Our target was the sporulation response regulator Spo0F (stage 0 sporulation protein F) from Bacillota: MSEKVLIVDDQFGIRVLLKEVFEKDGYETYDASNGKLALELIEEKQPDLILLDMKIPGMDGLEILREIRNRDLNVNVIMMTAYGELEMINEAKKLGAIAHFAKPFDIDEVRRKIRTFFDS

Our starting design was a minibinder of 88 residues: SVAEKALAKAARKIKKVLGMENKGIVDKHIELFRLALEALSGKALERAQILFIRAVSKIEGVSDKKKSRAYFIAGDALNAVHDEIQSQ

Let's begin with the site. The target offered a hydrophobic stretch of helix, made up of F12, G13, I14, V16 and L17, with P104, F105 and I107 alongside. Charged residues lay around it, among them K19, E20, E23, D106 and D108. The binder faced this surface with its third and fourth helices.

All the structures and changes in binding here came from computation, and none from measurement. I'll compare each mutant with its parent, meaning the best design up to that point.

The first mutant combined R54N and N79Y. In the binder's third helix, R54 had formed a salt bridge with the target's E20. In the fourth, N79 had rested against the target's Q11 and hydrogen-bonded to the backbone of F12 and G13. With these mutations, the binder was predicted to grip the target less well, and the parent stayed. The mutant had no reliable pose. Losing the charge pair or crowding the backbone with a tyrosine ring could each have been responsible.

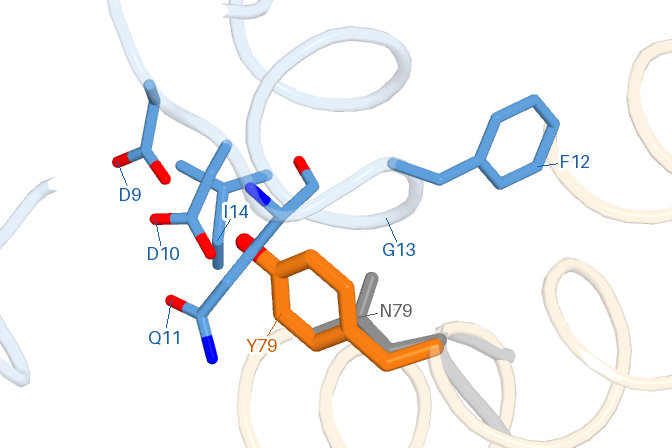
N79Y laid onto the parent's pose near target Q11, F12 and G13, with the old side chain gray, the new one orange and target residues blue. Throughout, dashed lines are the polar contacts of just the one model drawn; the text goes by what most predictions agree on, which may be fewer bonds.

Next came F72Y with L78F, both in the fourth helix. The binder's F72 had nestled among the target's I14, L17, P104 and F105, while L78 had only grazed the target's F12. Given this pair, predicted binding dropped. The new contacts were uncertain. A hydroxyl may have been unwelcome in such an oily pocket, though the larger ring at 78 could equally have been the problem.

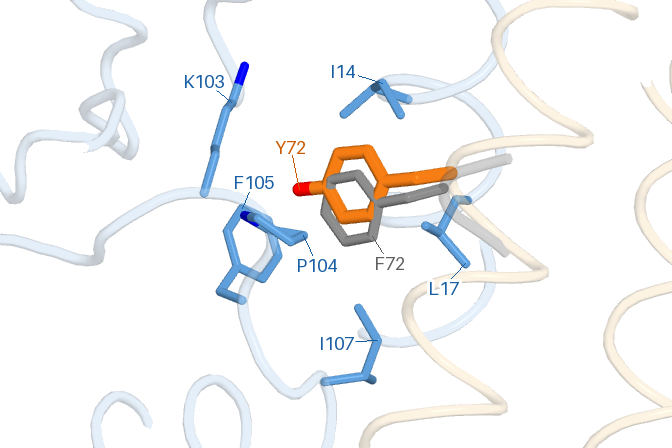
F72Y among target I14, L17, P104 and F105.

Q49N shortened a side chain in the third helix that had leaned on the target's V16 and hydrogen-bonded to the backbone of G13. The prediction was that binding would stay flat if this mutation was applied, so the parent was kept. N49 still reached V16 but lost the hydrogen bond, which suggests that this bond contributed little.

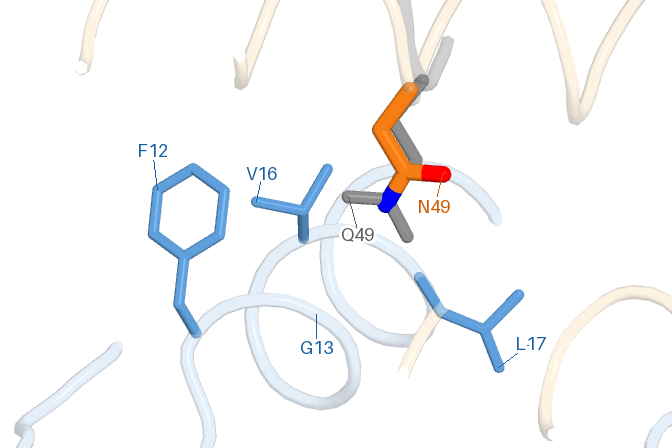
Q49N beside target G13, V16 and L17.

Y71F removed the hydroxyl from a fourth-helix ring that had lain against the target's L17. This mutation was expected to lower affinity for the target. The mutant could not be placed with confidence, and the parent's contacts don't explain the loss, since phenylalanine should also suit a leucine neighbor.

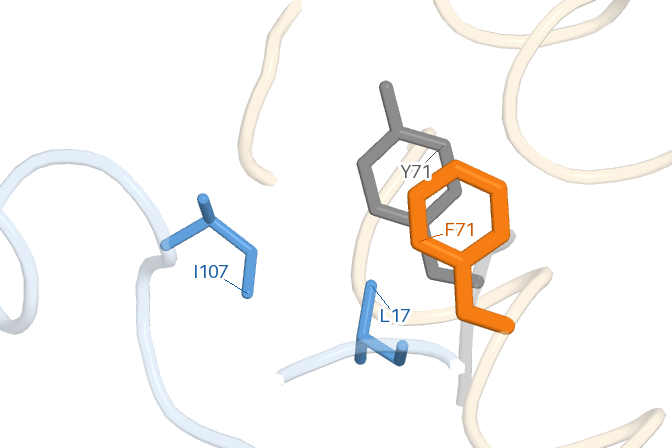
Y71F with target L17 and I107.

I53Q and H82A changed both contact helices at once. The binder's I53 had touched the target's L17 and E20, and its H82 had sat against the target's F12. The computed verdict was binding much weaker than the parent's. No dependable pose emerged. A polar amide may have been a poor partner for L17, and alanine probably covered less of F12, but the two effects could not be separated.

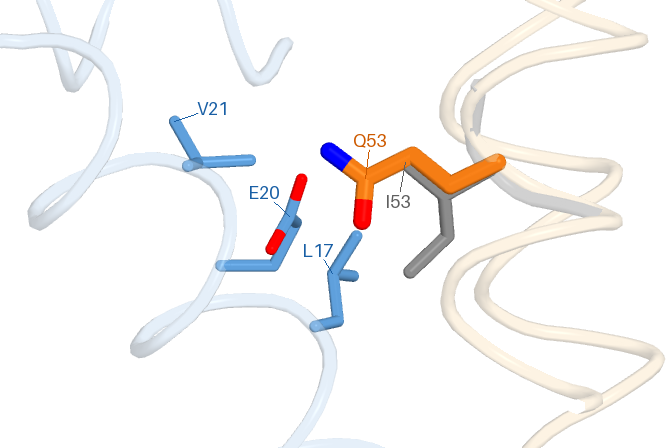
I53Q laid onto the parent's pose beside target L17, E20 and V21.

E46H put an imidazole ring in the third helix, where glutamate had rested on the target's V16. With E46H, the modelled grip on the target was worse. Where this mutant would sit was unclear, so I can only suggest that the glutamate's negative charge was useful on this side of the site.

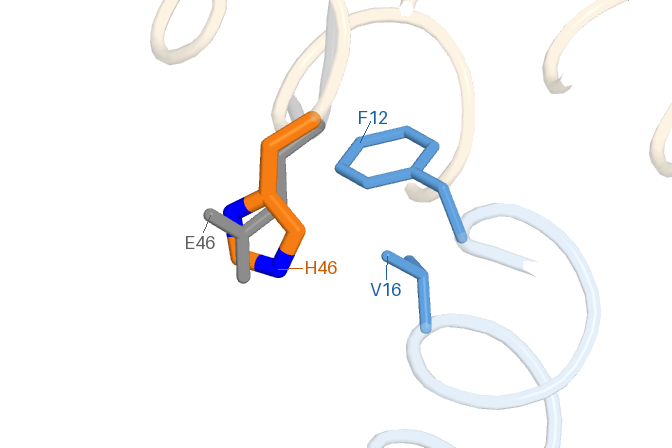
E46H near target F12 and V16.

Over in the fourth helix, S68I replaced a serine that had hydrogen-bonded to the backbone of the target's I107. Computed binding, given S68I, dropped steeply, and there was no trustworthy arrangement of the two proteins. Isoleucine has no hydroxyl and is considerably bulkier, so it probably gave up the bond and crowded the target's main chain as well.

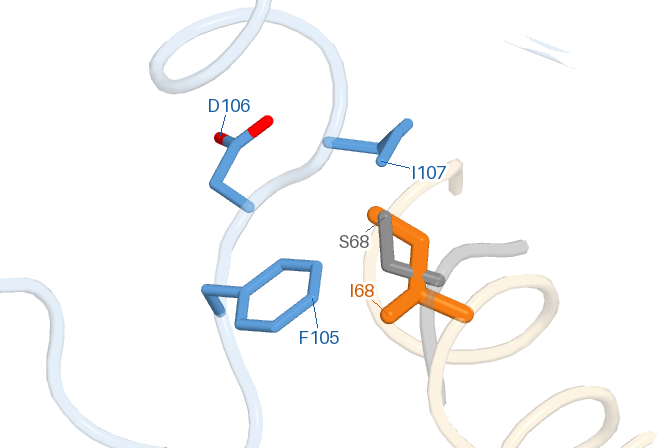
S68I beside target F105, D106 and I107.

The following mutant paired E46Q with L78F. In the parent, E46 had met the target's V16, and L78 had brushed its F12. If both mutations were applied, the prediction went, binding would go down sharply. The pose was unresolved. Glutamine keeps roughly the shape of glutamate without the charge, which fits a role for that charge, but the added bulk at 78 could have caused some or all of the loss.

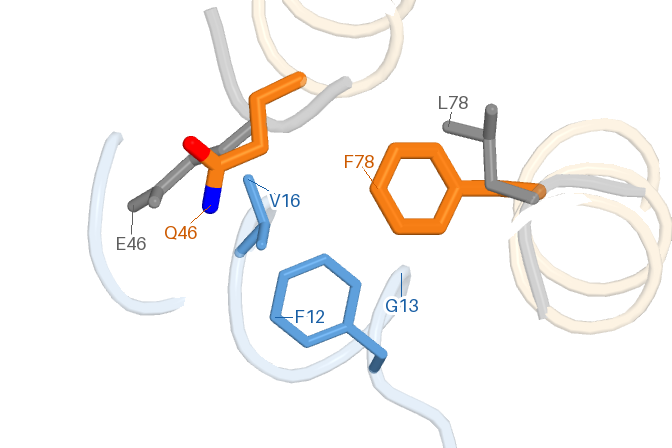
L78F and E46Q with target F12, G13 and V16.

N79Q added one methylene to the binder side chain that had touched the target's Q11 and bonded to the backbone of F12 and G13. It was expected to reduce affinity. There was no reliable pose to inspect, but hydrogen bonds are sensitive to distance and angle, and the same amide on a longer arm may have overshot its partners.

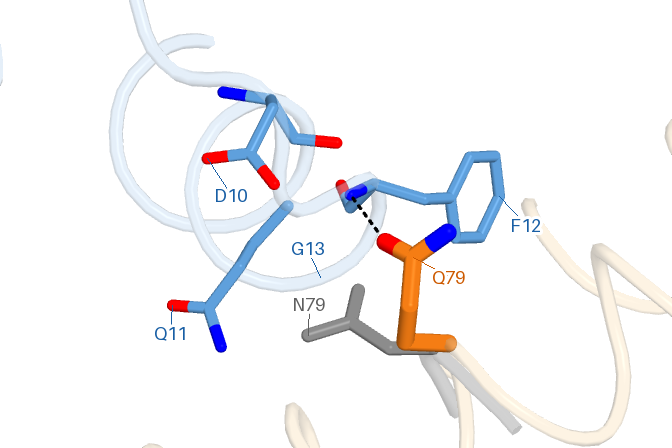
N79Q next to target Q11, F12 and G13.

H82L exchanged the binder's histidine, which had lain against the target's F12, for an aliphatic side chain. Here the call was for greatly weakened predicted binding relative to the parent. The new contacts could not be established. Together with the earlier mutant carrying H82A, this suggests that hydrophobicity alone was not enough, and that histidine's flat ring or its polarity mattered.

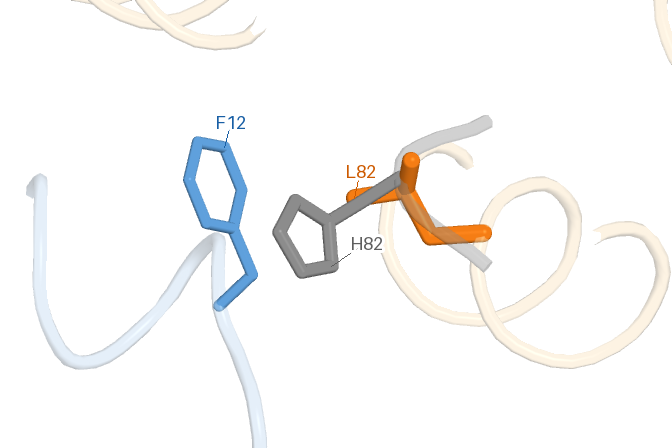
H82L laid onto the parent's pose beside target F12.

E46M offered the target's V16 a flexible, nonpolar neighbor in place of the glutamate that had touched it. With this mutation, the binder was predicted to hold the target less firmly, and its position was uncertain. Methionine would ordinarily suit valine, so simple packing doesn't explain the result. All three replacements at 46 had removed the negative charge, which is a plausible common cause.

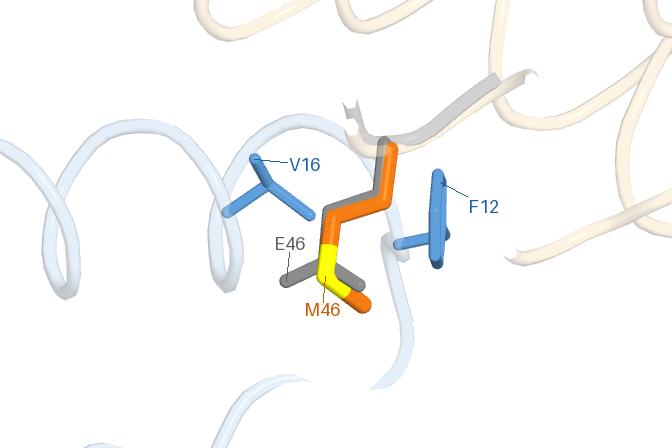
E46M near target F12 and V16.

L78A, still made on the starting design, trimmed the fourth-helix leucine that had scarcely reached the target's F12. Given L78A, predicted binding rose by a large margin, and this mutant became the parent. The smaller alanine now sat properly against F12, and the binder's S68 gained a hydrogen bond to the backbone of the target's F105. Leucine had probably been acting as a spacer, keeping the helix from settling. That would also fit the poor showing of both mutants carrying L78F.

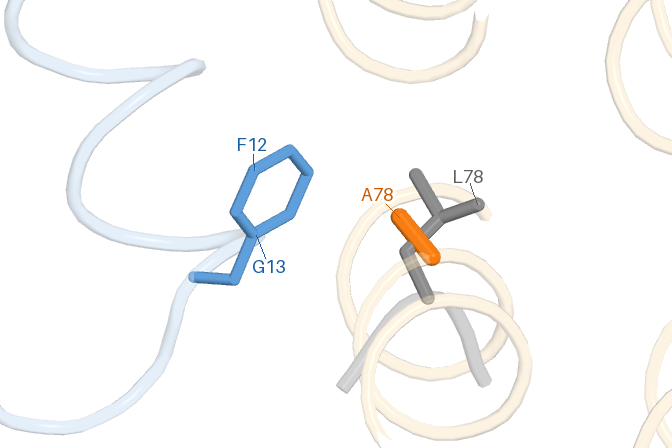
L78A facing target F12 and G13.

On that parent, I50R placed a positive charge in the third helix, where isoleucine had leaned on the target's E20. If it was applied, binding was predicted to go up, and so I50R was carried forward with L78A. R50 kept the contact with E20 and formed salt bridges with both E20 and E23 of the target. It also came close to the target's positive K19, but pairing with the acids apparently outweighed that repulsion.

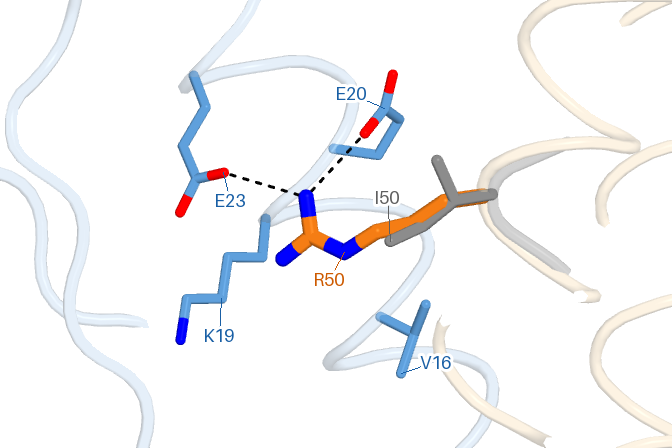
I50R with target K19, E20 and E23.

G75H introduced a side chain in the fourth helix, where glycine had made only glancing contact with the target's G13. This mutation was expected to lower affinity severely, and it was not kept. H75 pressed against the target's G13 and I14, while the binder's A78 lost its contact with F12. The ring seems to have propped the helix away, gaining local contacts at the expense of a more valuable one.

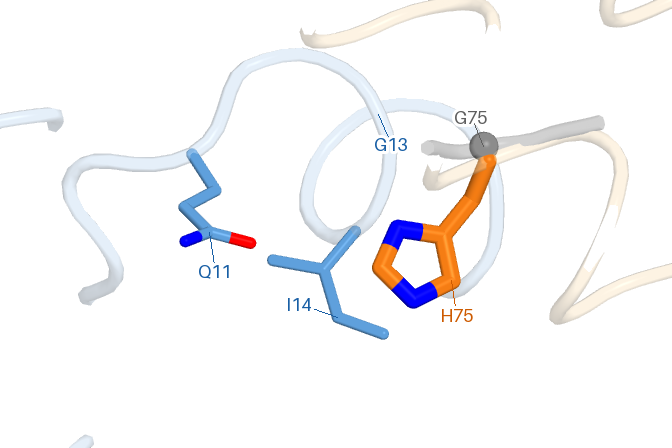
G75H beside target Q11, G13 and I14.

L45M and R54S came together in the third helix. L45 had touched the target's F12, and R54 had lain along the target's E20 and formed a salt bridge with it. The computed verdict was a large weakening relative to the parent. M45 still met F12, whereas S54 hardly reached E20. The lost salt bridge is the likelier cause, consistent with the earlier mutant carrying R54N, although neither mutation at 54 was tried alone.

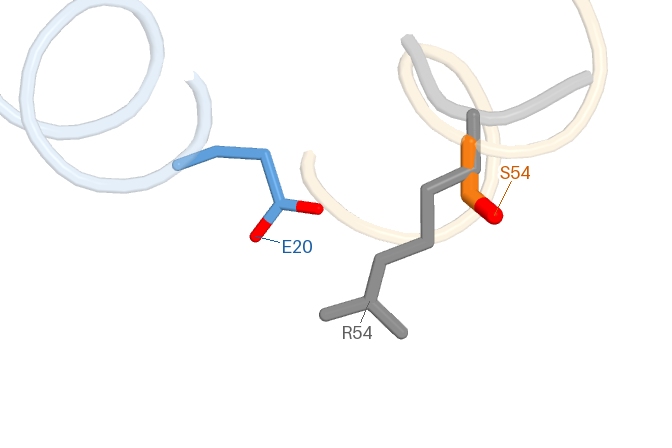
R54S opposite target E20.

Then came the neighbors Q49R and R50L. The binder's Q49 had contacted the target's G13 and V16, with a hydrogen bond to the G13 backbone, and R50 had paired with the target's E20 and E23. With both mutations, the predicted grip was far worse, and no convincing pose was found. Leucine could not have kept those salt bridges, and arginine at 49 may have pushed a charge onto hydrophobic surface. Either might account for the result.

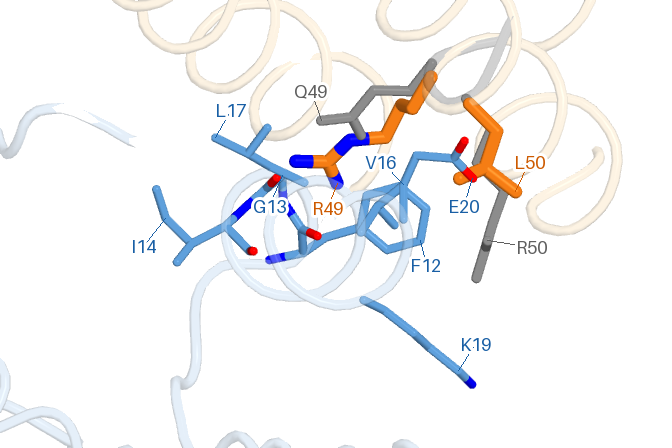
R50L and Q49R laid onto the parent's pose near target G13, V16, L17, K19 and E20.

Q49F was tried with D64S. Q49, as we just saw, had met the target's G13 and V16, while D64, in the fourth helix, had sat against the target's D108, acid beside acid. Given these mutations, modelled binding rose, and both joined L78A and I50R in the parent.

F49 gave up the backbone hydrogen bond but spread across the target's G13, V16 and L17. S64 stayed against the target's D108 and hydrogen-bonded to it and to D106. Elsewhere, the binder's Y71 gained contact with the target's I107, and its F72 lost contact with L17. Better hydrophobic coverage and relief of charge repulsion are both reasonable explanations, and I can't credit either mutation alone.

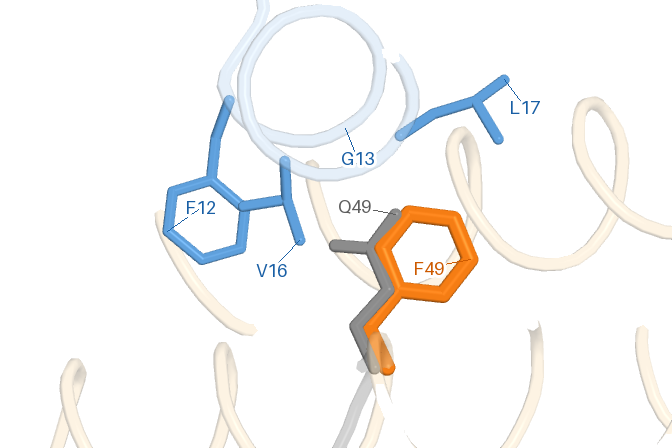
Q49F with target F12, G13, V16 and L17.

N22H changed a binder loop residue that had made no consistent contact with the target. If it was applied, binding was predicted to stay about where it was, and the parent was retained. Histidine made no lasting contact either, so this position probably had little to do with the interface.

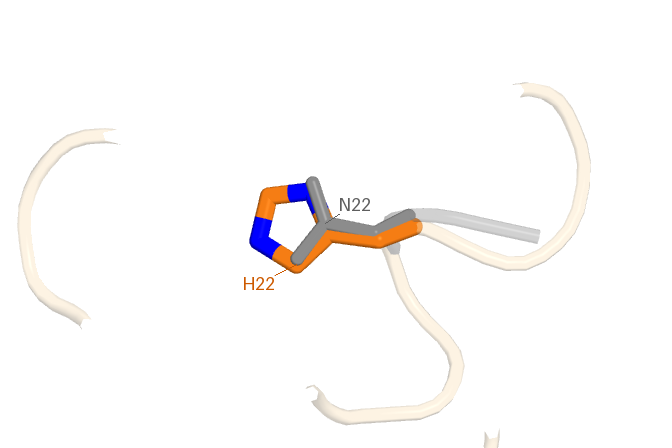
N22H in the binder, with no target residue close enough to be drawn.

G75T put a small, branched side chain where the binder's glycine had just skimmed the target's G13. It was expected to leave affinity essentially intact, and it was not carried forward. T75 met the target's G13 and I14, and the binder's F72 regained contact with L17. Unlike histidine, threonine left A78 against the target's F12, so it was apparently small enough to fit, although its extra contacts brought no clear benefit.

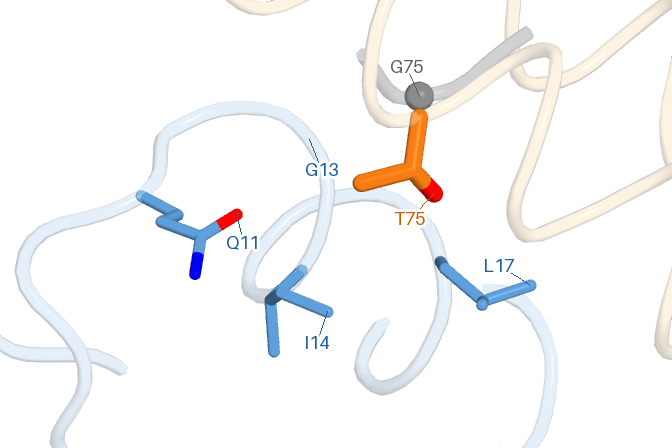
G75T near target Q11, G13, I14 and L17.

The best design overall therefore carried Q49F, I50R, D64S and L78A. It was predicted to bind far better than the starting design, and its interface was modelled with confidence.

Here is its sequence: SVAEKALAKAARKIKKVLGMENKGIVDKHIELFRLALEALSGKALERAFRLFIRAVSKIEGVSSKKKSRAYFIAGDAANAVHDEIQSQ

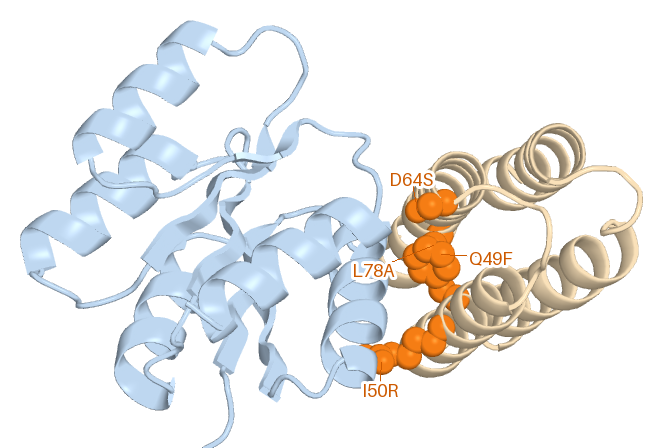
The whole final complex, with the target pale blue, the binder pale orange and the side chains that differ from the start as orange spheres.

So what did this target want from a binder? At the center, the predictions favored hydrophobic and aromatic side chains. The binder's F49, I53 and Y71 gathered around the target's L17, and its F72 lay against the target's I14, P104 and F105. The target's F12 was held by the binder's L45, A78 and H82. The clearest lesson was to keep 78 small, with histidine retained at 82 and either glycine or threonine at 75. Where the target exposed its backbone, the predictions favored short polar partners, namely asparagine at 79 for F12 and G13, and serine at 68 for I107.

Around the edge, they favored complementary charge. Arginines at binder positions 50 and 54 served the acidic patch formed by the target's E20 and E23. Glutamate at 46 made a salt bridge with the target's K19 in the final model, and a neutral serine at 64, tested only alongside F49, bonded to the target's D106 and D108.

The predictions argued against bulky rings at 75 and probably 78, larger side chains at 68 or 79, removing the hydroxyl of Y71, and giving up the charges at 46, 50 and 54. Above all, they favored side chains that appeared to let the binder's fourth helix settle closely against the target's F12.